# Nanobody mutants against the Agrococcus cytochrome bc1 complex Rieske iron-sulfur subunit

Target sequence: MSSNASGPQLTRRAAIGACLAGGAMTLSACAGGDDFVELEPGTGGTATFEIDDISVGSGGFLQIDKNAVIVTRPAEDEFHAFSGVCTHQGCTVRMRESVIHCPCHNSEFDVTTGDVLAGPAPTALKEFTIEVSGSTATITM

Starting nanobody, numbered sequentially along the chain: QVQLQESGGGLVQAGGSLRLSCAASGSVSSLDPVTWYRQAPGKQREWVATMFGKYYRNYASSVEGRFTLSRDNAKNTVYLQMNSLKPEDTAVYYCNLYYGDENYWGQGTQVTVSS

Structure prediction before any mutation:
Amino acid sequence: MSSNASGPQLTRRAAIGACLAGGAMTLSACAGGDDFVELEPGTGGTATFEIDDISVGSGGFLQIDKNAVIVTRPAEDEFHAFSGVCTHQGCTVRMRESVIHCPCHNSEFDVTTGDVLAGPAPTALKEFTIEVSGSTATITM
Amino acid sequence: QVQLQESGGGLVQAGGSLRLSCAASGSVSSLDPVTWYRQAPGKQREWVATMFGKYYRNYASSVEGRFTLSRDNAKNTVYLQMNSLKPEDTAVYYCNLYYGDENYWGQGTQVTVSS
Repeated sequence: MSSNASGPQLTRRAAIGACLAGGAMTLSACAGGDDFVELEPGTGGTATFEIDDISVGSGGFLQIDKNAVIVTRPAEDEFHAFSGVCTHQGCTVRMRESVIHCPCHNSEFDVTTGDVLAGPAPTALKEFTIEVSGSTATITM
Repeated sequence: QVQLQESGGGLVQAGGSLRLSCAASGSVSSLDPVTWYRQAPGKQREWVATMFGKYYRNYASSVEGRFTLSRDNAKNTVYLQMNSLKPEDTAVYYCNLYYGDENYWGQGTQVTVSS
């Protein structure tokens, strides 16, 4: 039941990025500005994760084979998966507030479509299939 | 409040190796994501390599196969192992930490590869 406790508040660096297994009552007080969780990597072009590992309004990052993948969860039952590689110079993107943000030169992408919202990135992030079944989600590249 | 310090640069002959270090201090306990850039005189800063989390390592095509990222979490330090160095690798190398919606930069370390 308390498997969605995201761990001790205060720090993403001590991050119990995966859910903690404590009986702690106060769940997420990770007000440290960490918009990401690192999910377990995938192989063979697919990956699975527990949907409760990603809070609504946040995202997750993982590697499938050698490919960076970002997952966004803009709403309770809404998940999207994109390439985690900025189309400008290949830097890794992350969630920042309500956009996917590339910190290298501040390109921004839409969290639902991957479309460019602000350059210099010239094209949208490639989108991958993600399907939710029960408590798990499956990404297929 | 976060401070990064690069070290390990120097003069090396073509074909040689160097290992750069990026040590973080201050209020930071995580180095993710950490990116290396380099800048030769009169050129724009260019991306070299990015490390994120336990698994992600990505490299610019010009260095892939020759440069390797690693880290030592106990020392709060990221390393860039540079093998088979070429004169075109000559540059000031910078590490960058993206943390708390801010970019933090080190002072840079000079790498000079002689032919």

Every structure and binding effect described here is predicted by computation, and none has been measured.

## Tyr56→Phe and Asn58→Gln

Both swaps lie in CDR2 of the nanobody. Tyr56 rests against target Phe61, Gln63, Ala68 and Thr92 and makes a backbone hydrogen bond to Gln63, while Asn58 only grazes target Gly90. The pair is predicted to boost binding, and this mutant becomes the template, the best design so far and the basis for further swaps.

In a shifted pose, Phe56 keeps those packing partners, adds target Leu62 and now directs its backbone hydrogen bond to target Glu38. Gln58 lies against target Ala68 and hydrogen-bonds to Gln63 and the Lys66 backbone. Nanobody Tyr98 loses its backbone bond to target Arg94 and its packing on His101. A less polar ring and a longer amide plausibly both suit this surface, but their contributions cannot be separated.

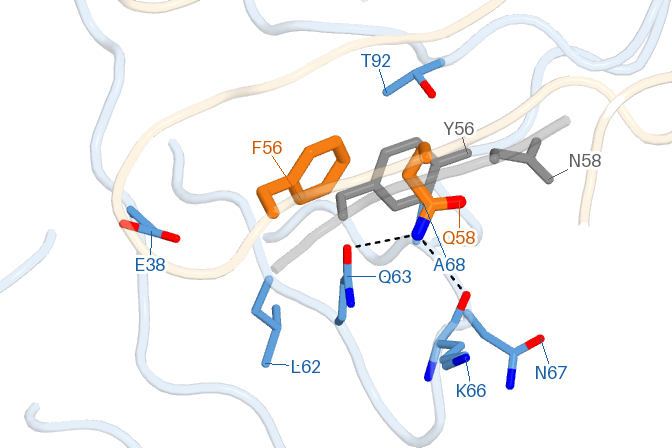
Tyr56→Phe and Asn58→Gln near target Glu38, Gln63, Lys66 and Ala68, with old side chains in gray, new ones in orange and target residues in blue. These views use one predicted model apiece and draw its polar contacts as dashes; a bond that most other predictions lack is treated as absent in the text.

## Gly53→Ser and Tyr55→Leu

In the template's CDR2, Gly53 skims target Glu38. Tyr55 lies across target Glu38, Glu40 and Pro41, with a backbone hydrogen bond to Glu38 and another hydrogen bond to Glu40. The calculation strongly disfavors this mutant and finds no reliable placement for it. Serine may restrict a turn that needs glycine's flexibility, or leucine may be a poor substitute for the phenol ring.

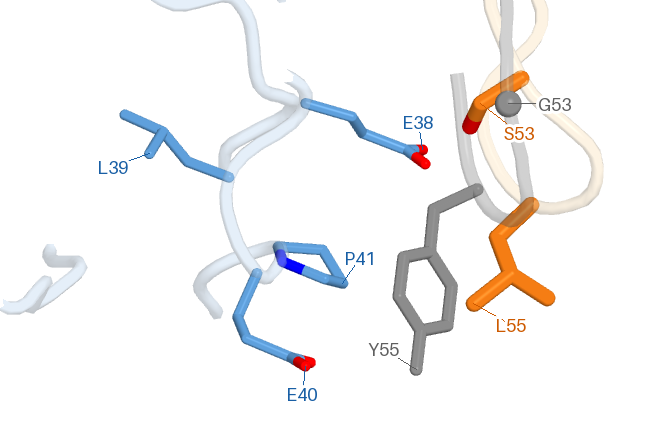
Gly53→Ser and Tyr55→Leu laid onto the template's pose, beside target Glu38, Leu39, Glu40 and Pro41.

## Lys54→Pro

Lys54 of CDR2 holds target Glu38 through a backbone hydrogen bond. With proline here, the nanobody is predicted to bind more weakly. The pose moves, Pro54 scarcely reaches Glu38, and nanobody Gln58 loses its bond to target Gln63. Proline has no backbone NH to donate and restricts the loop's shape, which probably explains the loss.

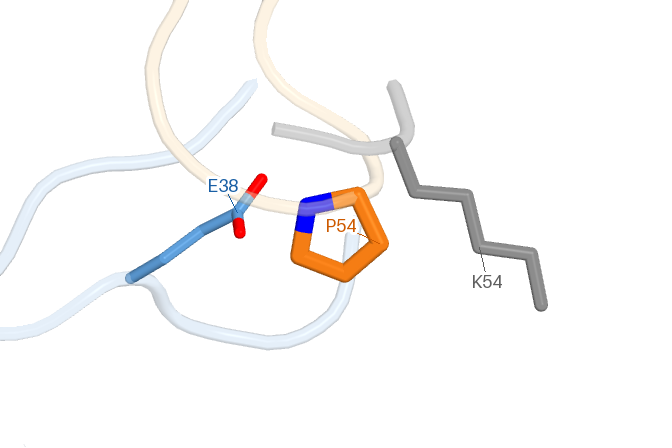
Lys54→Pro next to target Glu38.

## Tyr55→Lys and Phe56→Ser

These adjacent CDR2 residues both bond to target Glu38 through their backbones. Tyr55 also covers target Glu40 and Pro41, and Phe56 covers Phe61, Leu62, Gln63, Ala68 and Thr92. Together the swaps are predicted to diminish binding sharply, leaving the binding mode uncertain. Removing two rings probably costs more packing than a lysine near the glutamates can repay, although neither swap can be blamed individually.

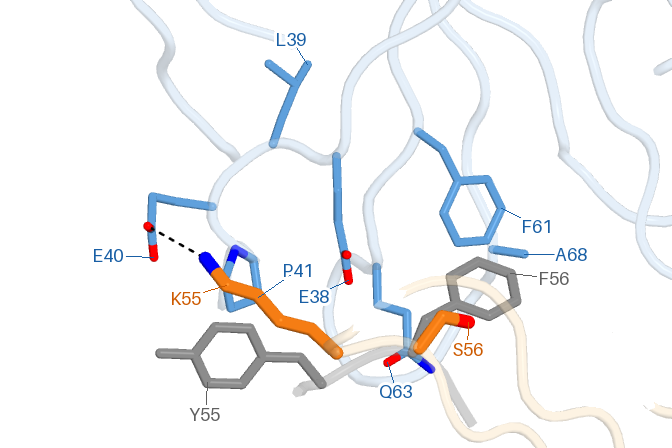
Tyr55→Lys and Phe56→Ser with target Glu38, Glu40, Pro41, Phe61, Gln63 and Ala68.

## Tyr55→Val

This swap alters only Tyr55, the nanobody's contact with the target stretch from Glu38 to Pro41. Valine is disfavored by the calculation, and no dependable pose emerges. Its short, branched, nonpolar side chain may suit this acidic patch poorly, since it offers neither the ring's broad surface nor a polar group.

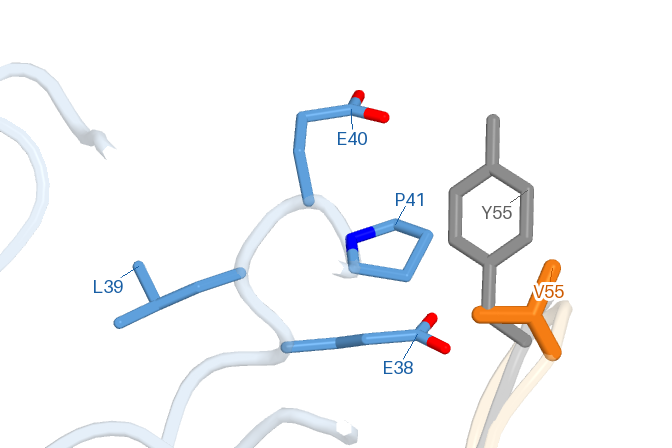
Tyr55→Val alongside target Glu38, Leu39, Glu40 and Pro41.

## Thr50→Pro

Thr50, at the start of CDR2, makes only glancing contact with target Thr92. Proline is predicted to diminish binding. It too only brushes Thr92, but the nanobody settles differently. Its framework gains hydrogen bonds, from Gln44 to target Gln89 and from Trp47 to the backbone of Gln89 and Gly90. Meanwhile its Gln58 loses both hydrogen bonds and its Phe56 leaves target Leu62. Proline may distort the strand leading into CDR2, at a cost the new bonds do not cover.

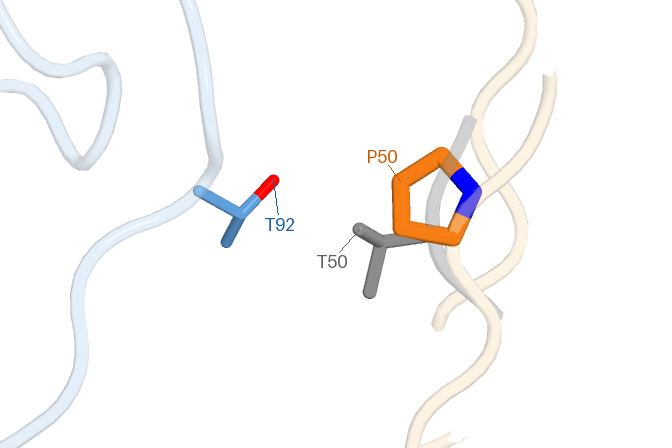
Thr50→Pro near target Thr92.

## Tyr55→Ser and Arg57→Tyr

Within CDR2, Tyr55 engages target Glu38, Glu40 and Pro41, and Arg57 makes a backbone hydrogen bond to target Gln63. The mutant is predicted to bind much more weakly and cannot be placed with confidence. Tyrosine could in principle keep the backbone bond at position 57, so lost packing at 55 is one candidate cause. Removing a positive charge near an acidic surface is another.

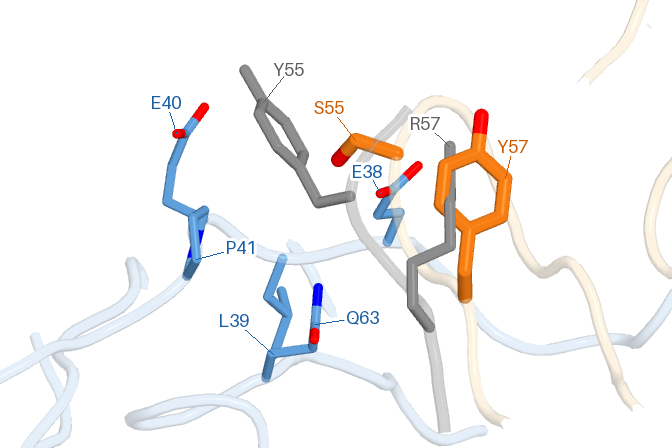
Tyr55→Ser and Arg57→Tyr with target Glu38, Glu40, Pro41 and Gln63.

## Gly53→Arg and Tyr98→Gln

Gly53 in CDR2 lies at the fringe of target Glu38, and Tyr98 in CDR3 leans on target Arg94. The calculation disfavors the combination. Arg53 forms a salt bridge with target Asp34 and packs against Glu38, but Gln98 has only faint contact with target Arg94 and Arg96, and nanobody Gln58 loses its bond to target Gln63. The new ion pair apparently fails to offset these losses or any strain from replacing glycine.

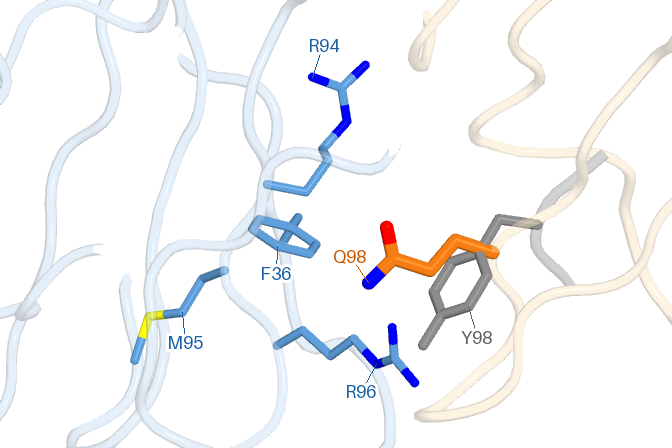
Tyr98→Gln near target Phe36, Arg94, Met95 and Arg96.

## Phe52→Trp and Arg57→Pro

Phe52 of CDR2 sits against target Phe36 and Phe61, while the Arg57 backbone bonds to target Gln63. Predicted binding is far weaker for this mutant, which has no well-defined pose. Tryptophan may be too bulky for the space, and proline may disrupt the backbone pairing with Gln63. Either could be enough.

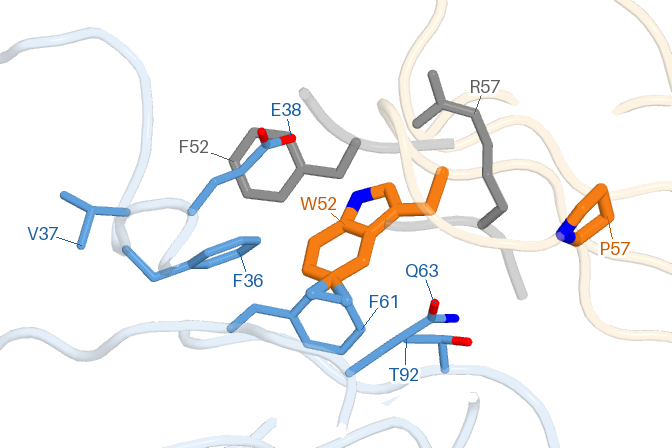
Phe52→Trp and Arg57→Pro with target Phe36, Glu38, Phe61, Gln63 and Thr92.

## Gln58→Asp

Gln58 of CDR2 packs against target Ala68 and hydrogen-bonds to Gln63 and the Lys66 backbone. Aspartate is predicted to diminish binding. The pose shifts and Asp58 retains only a slight touch on Gln63, although nanobody Tyr98 picks up target Arg96. Aspartate is shorter and lacks the amide's hydrogen-bond donor, so it probably cannot span the same partners.

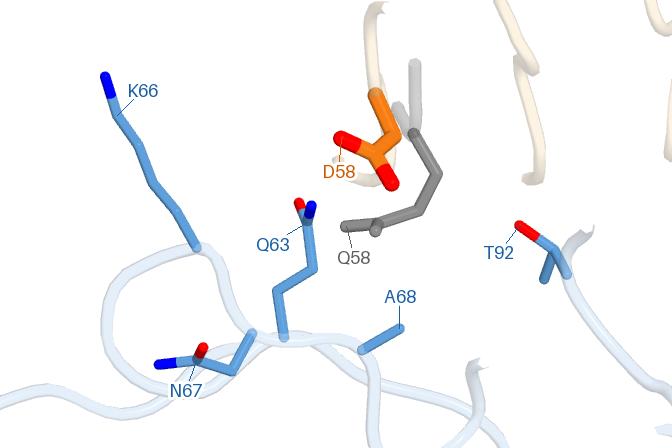
Gln58→Asp among target Gln63, Lys66, Asn67 and Ala68.

## Gln58→Asn and Gly100→Asp

The first swap restores the starting residue at the CDR2 position that links target Gln63, Lys66 and Ala68. The second replaces a CDR3 glycine that has no consistent target contact. This mutant is predicted to bind more weakly than the template.

In the altered pose, Asn58 merely skirts target Gln63, Ala68, Val85 and Gly90, and nanobody Phe56 loses target Leu62. Asp100 stays unengaged. Together with the aspartate result at 58, this suggests that glutamine's extra methylene provides useful reach, though an indirect effect of Asp100 remains possible.

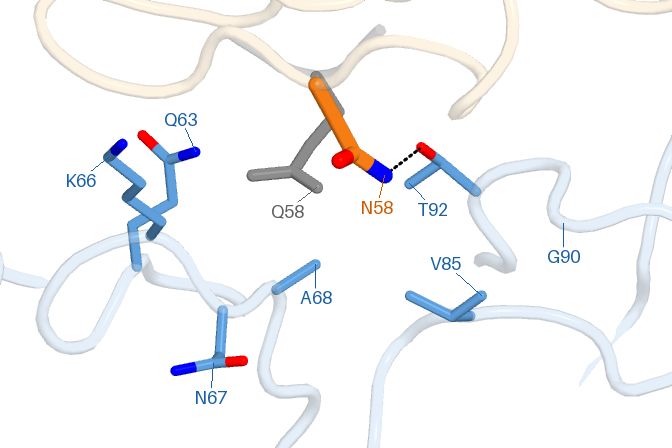
Gln58→Asn with target Gln63, Lys66, Ala68, Val85 and Gly90.

## Thr50→Leu and Phe56→Tyr

In CDR2, Thr50 is in marginal contact with target Thr92, and Phe56 packs against that residue as well as Phe61, Leu62, Gln63 and Ala68. The pair is heavily disfavored by the calculation, and its position on the target is unresolved. The starting nanobody accommodates Tyr56, so suspicion falls on Leu50, or on crowding when both residues grow near target Thr92.

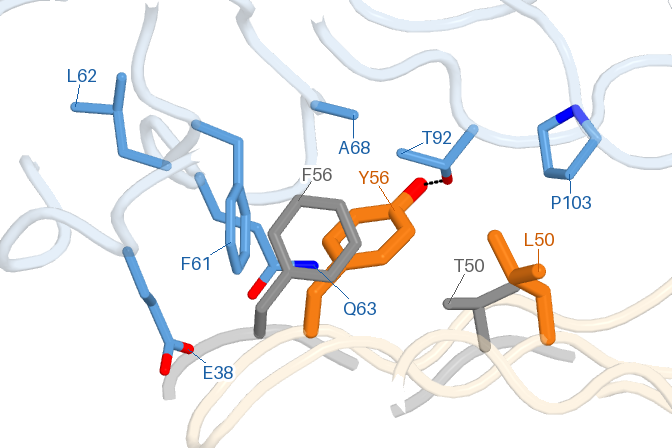
Thr50→Leu and Phe56→Tyr with target Phe61, Gln63, Ala68, Thr92 and Pro103.

## Asn103→Ser

Asn103 in CDR3 lightly brushes target Arg94. Predicted binding is essentially unchanged by serine, and the template keeps asparagine. Ser103 has no lasting target contact, while nanobody Tyr98 gains packing against target Arg96. Position 103 appears too peripheral for this small polar exchange to matter.

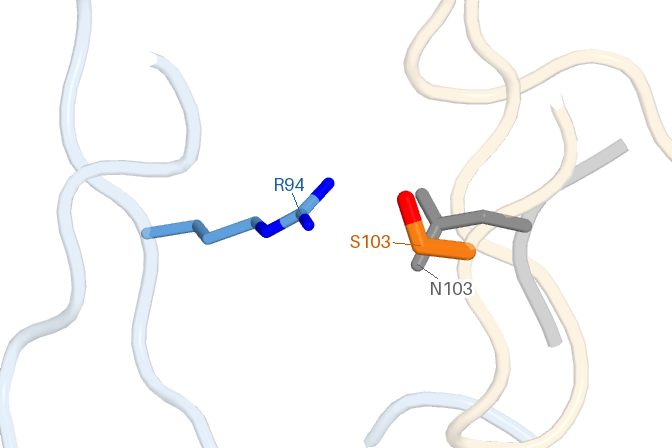
Asn103→Ser near target Arg94.

## Asp32→Arg and Pro33→Asp

These CDR1 residues are largely unengaged: Asp32 has no stable partner, and Pro33 just reaches target Arg94. The swaps are predicted to boost binding, and both enter the template.

Arg32 hydrogen-bonds to the backbone of target Phe36, and Asp33 forms a salt bridge with target Arg94. That arginine also gains a hydrogen bond with nanobody Thr35 and loses the packing of nanobody Tyr98. The likely benefit is charge matching, with a basic residue toward the target's acidic segment around Phe36 and an acidic one facing Arg94. The credit belongs to the pair.

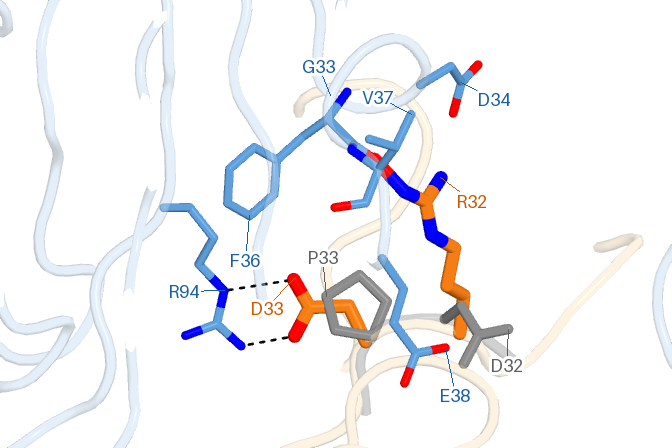
Asp32→Arg and Pro33→Asp with target Asp34, Phe36, Glu38 and Arg94.

## Phe52→Leu

In the updated template, Phe52 of CDR2 contacts target Phe36, Val37, Glu38 and Phe61. With leucine, the nanobody is predicted to bind much more tightly, and this mutant becomes the template.

Leu52 packs between target Phe61 and Arg94, and its neighbors make new contacts. Nanobody Arg32 reaches target Phe61, Asp33 adds a salt bridge to target Arg96, and Thr50 rests on target Thr92, although Tyr55 gives up its packing on target Glu40. The smaller hydrophobic side chain seems to let CDR1 and CDR2 seat more closely.

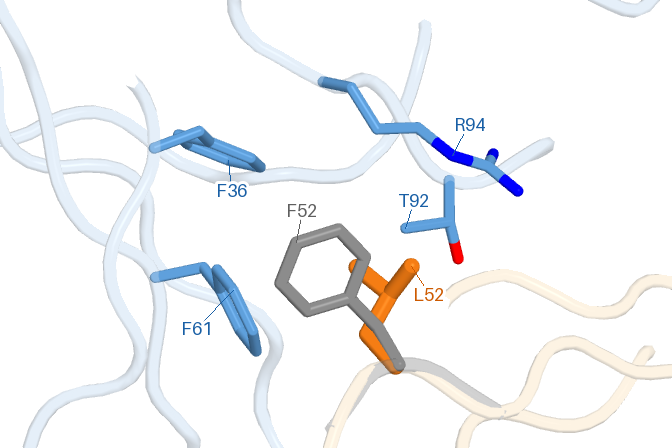
Phe52→Leu with the previous nanobody laid onto the new pose, showing target Phe36, Phe61, Thr92 and Arg94.

## Lys54→Glu and Tyr55→Asp

Both CDR2 residues make backbone hydrogen bonds to target Glu38, and Tyr55 also packs against Glu38 and Pro41. The calculation is roughly neutral toward this pair, so the template stays as it is.

Both backbone bonds survive, but Asp55 brings its negative charge close to Glu38. Nanobody Arg32 loses its contacts with target Phe36 and Phe61, and Gln58 loses its bond to target Gln63. The contacts do not explain why these losses cost so little. The improved template may depend less on the Tyr55 ring than the earlier one did.

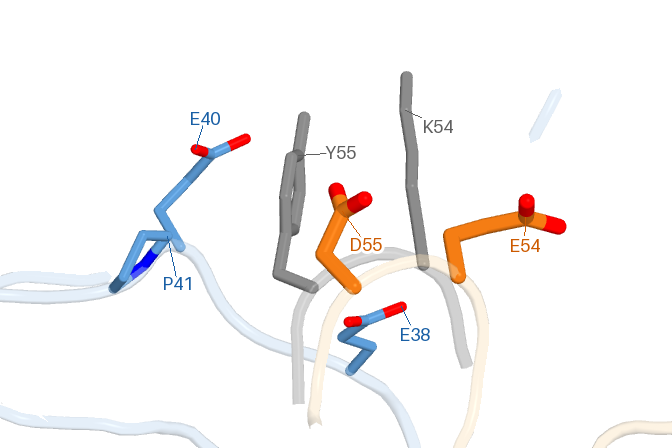
Lys54→Glu and Tyr55→Asp beside target Glu38, Glu40 and Pro41.

## Lys54→Tyr

Lys54 of CDR2 meets target Glu38 through its backbone. Tyrosine leaves predicted binding about the same and is not carried forward. Tyr54 makes the same hydrogen bond. Since glutamate is also tolerated in a double mutant whereas proline is disfavored, the backbone probably matters more here than the side chain.

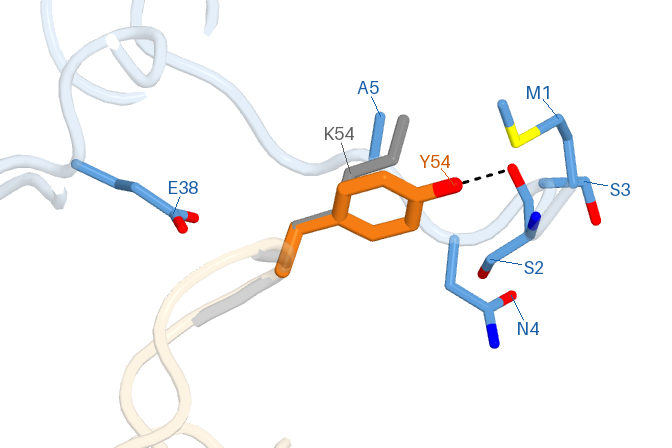
Lys54→Tyr with the template laid onto the mutant's pose, showing target Glu38 and the N-terminal residues Met1 to Ala5.

## Final design and the target's preferences

The best design overall carries Asp32→Arg, Pro33→Asp, Phe52→Leu, Tyr56→Phe and Asn58→Gln. It is predicted to bind much more tightly than the starting nanobody, with a confidently modelled interface.

Final sequence: QVQLQESGGGLVQAGGSLRLSCAASGSVSSLRDVTWYRQAPGKQREWVATMLGKYFRQYASSVEGRFTLSRDNAKNTVYLQMNSLKPEDTAVYYCNLYYGDENYWGQGTQVTVSS

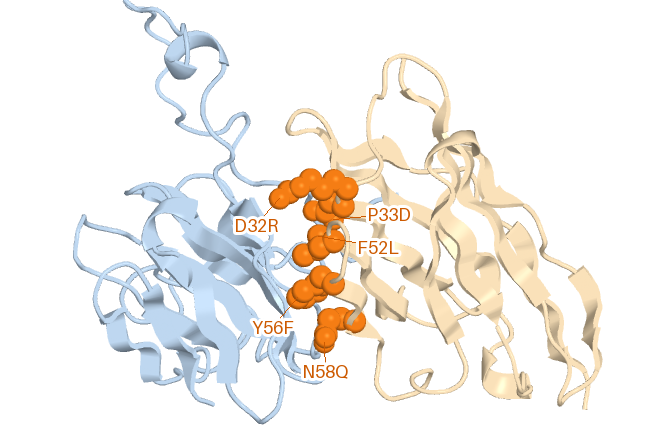
The whole final complex, with the target in pale blue, the nanobody in pale orange and side chains that differ from the start as orange spheres.

The predictions favor an interface centered on CDR2. Nanobody positions 54 to 56 hold target Glu38 through backbone hydrogen bonds, and position 57 holds Gln63 in the same way. The preferred side chains are a medium-sized hydrophobic leucine at 52 between target Phe61 and Arg94, a phenylalanine at 56 over Phe61, Leu62, Ala68 and Thr92, and a glutamine at 58 long enough to reach Gln63 and the Lys66 backbone. Position 54 accepts varied side chains. Tyrosine is the safest choice at 55, although aspartate is tolerated alongside Glu54 in the improved template.

In CDR1, the calculation favors arginine at 32 for the target Phe36 backbone, together with aspartate at 33 for target Arg94 and Arg96. Nanobody Thr35 and Tyr98 also engage those arginines, and framework Tyr37 and Trp47 together cover target Gly90, Cys91 and Cys104. Nanobody Asp101 remains close to the like-charged target Glu97, with an untested effect.

The predictions argue against proline at 50 or 54, valine at 55 and a shortened side chain at 58. Added bulk at 50 or 52, replacement of Gly53 or Arg57, and loss of the ring at 56 or 98 also call for caution, although each appears only within a disfavored pair of swaps.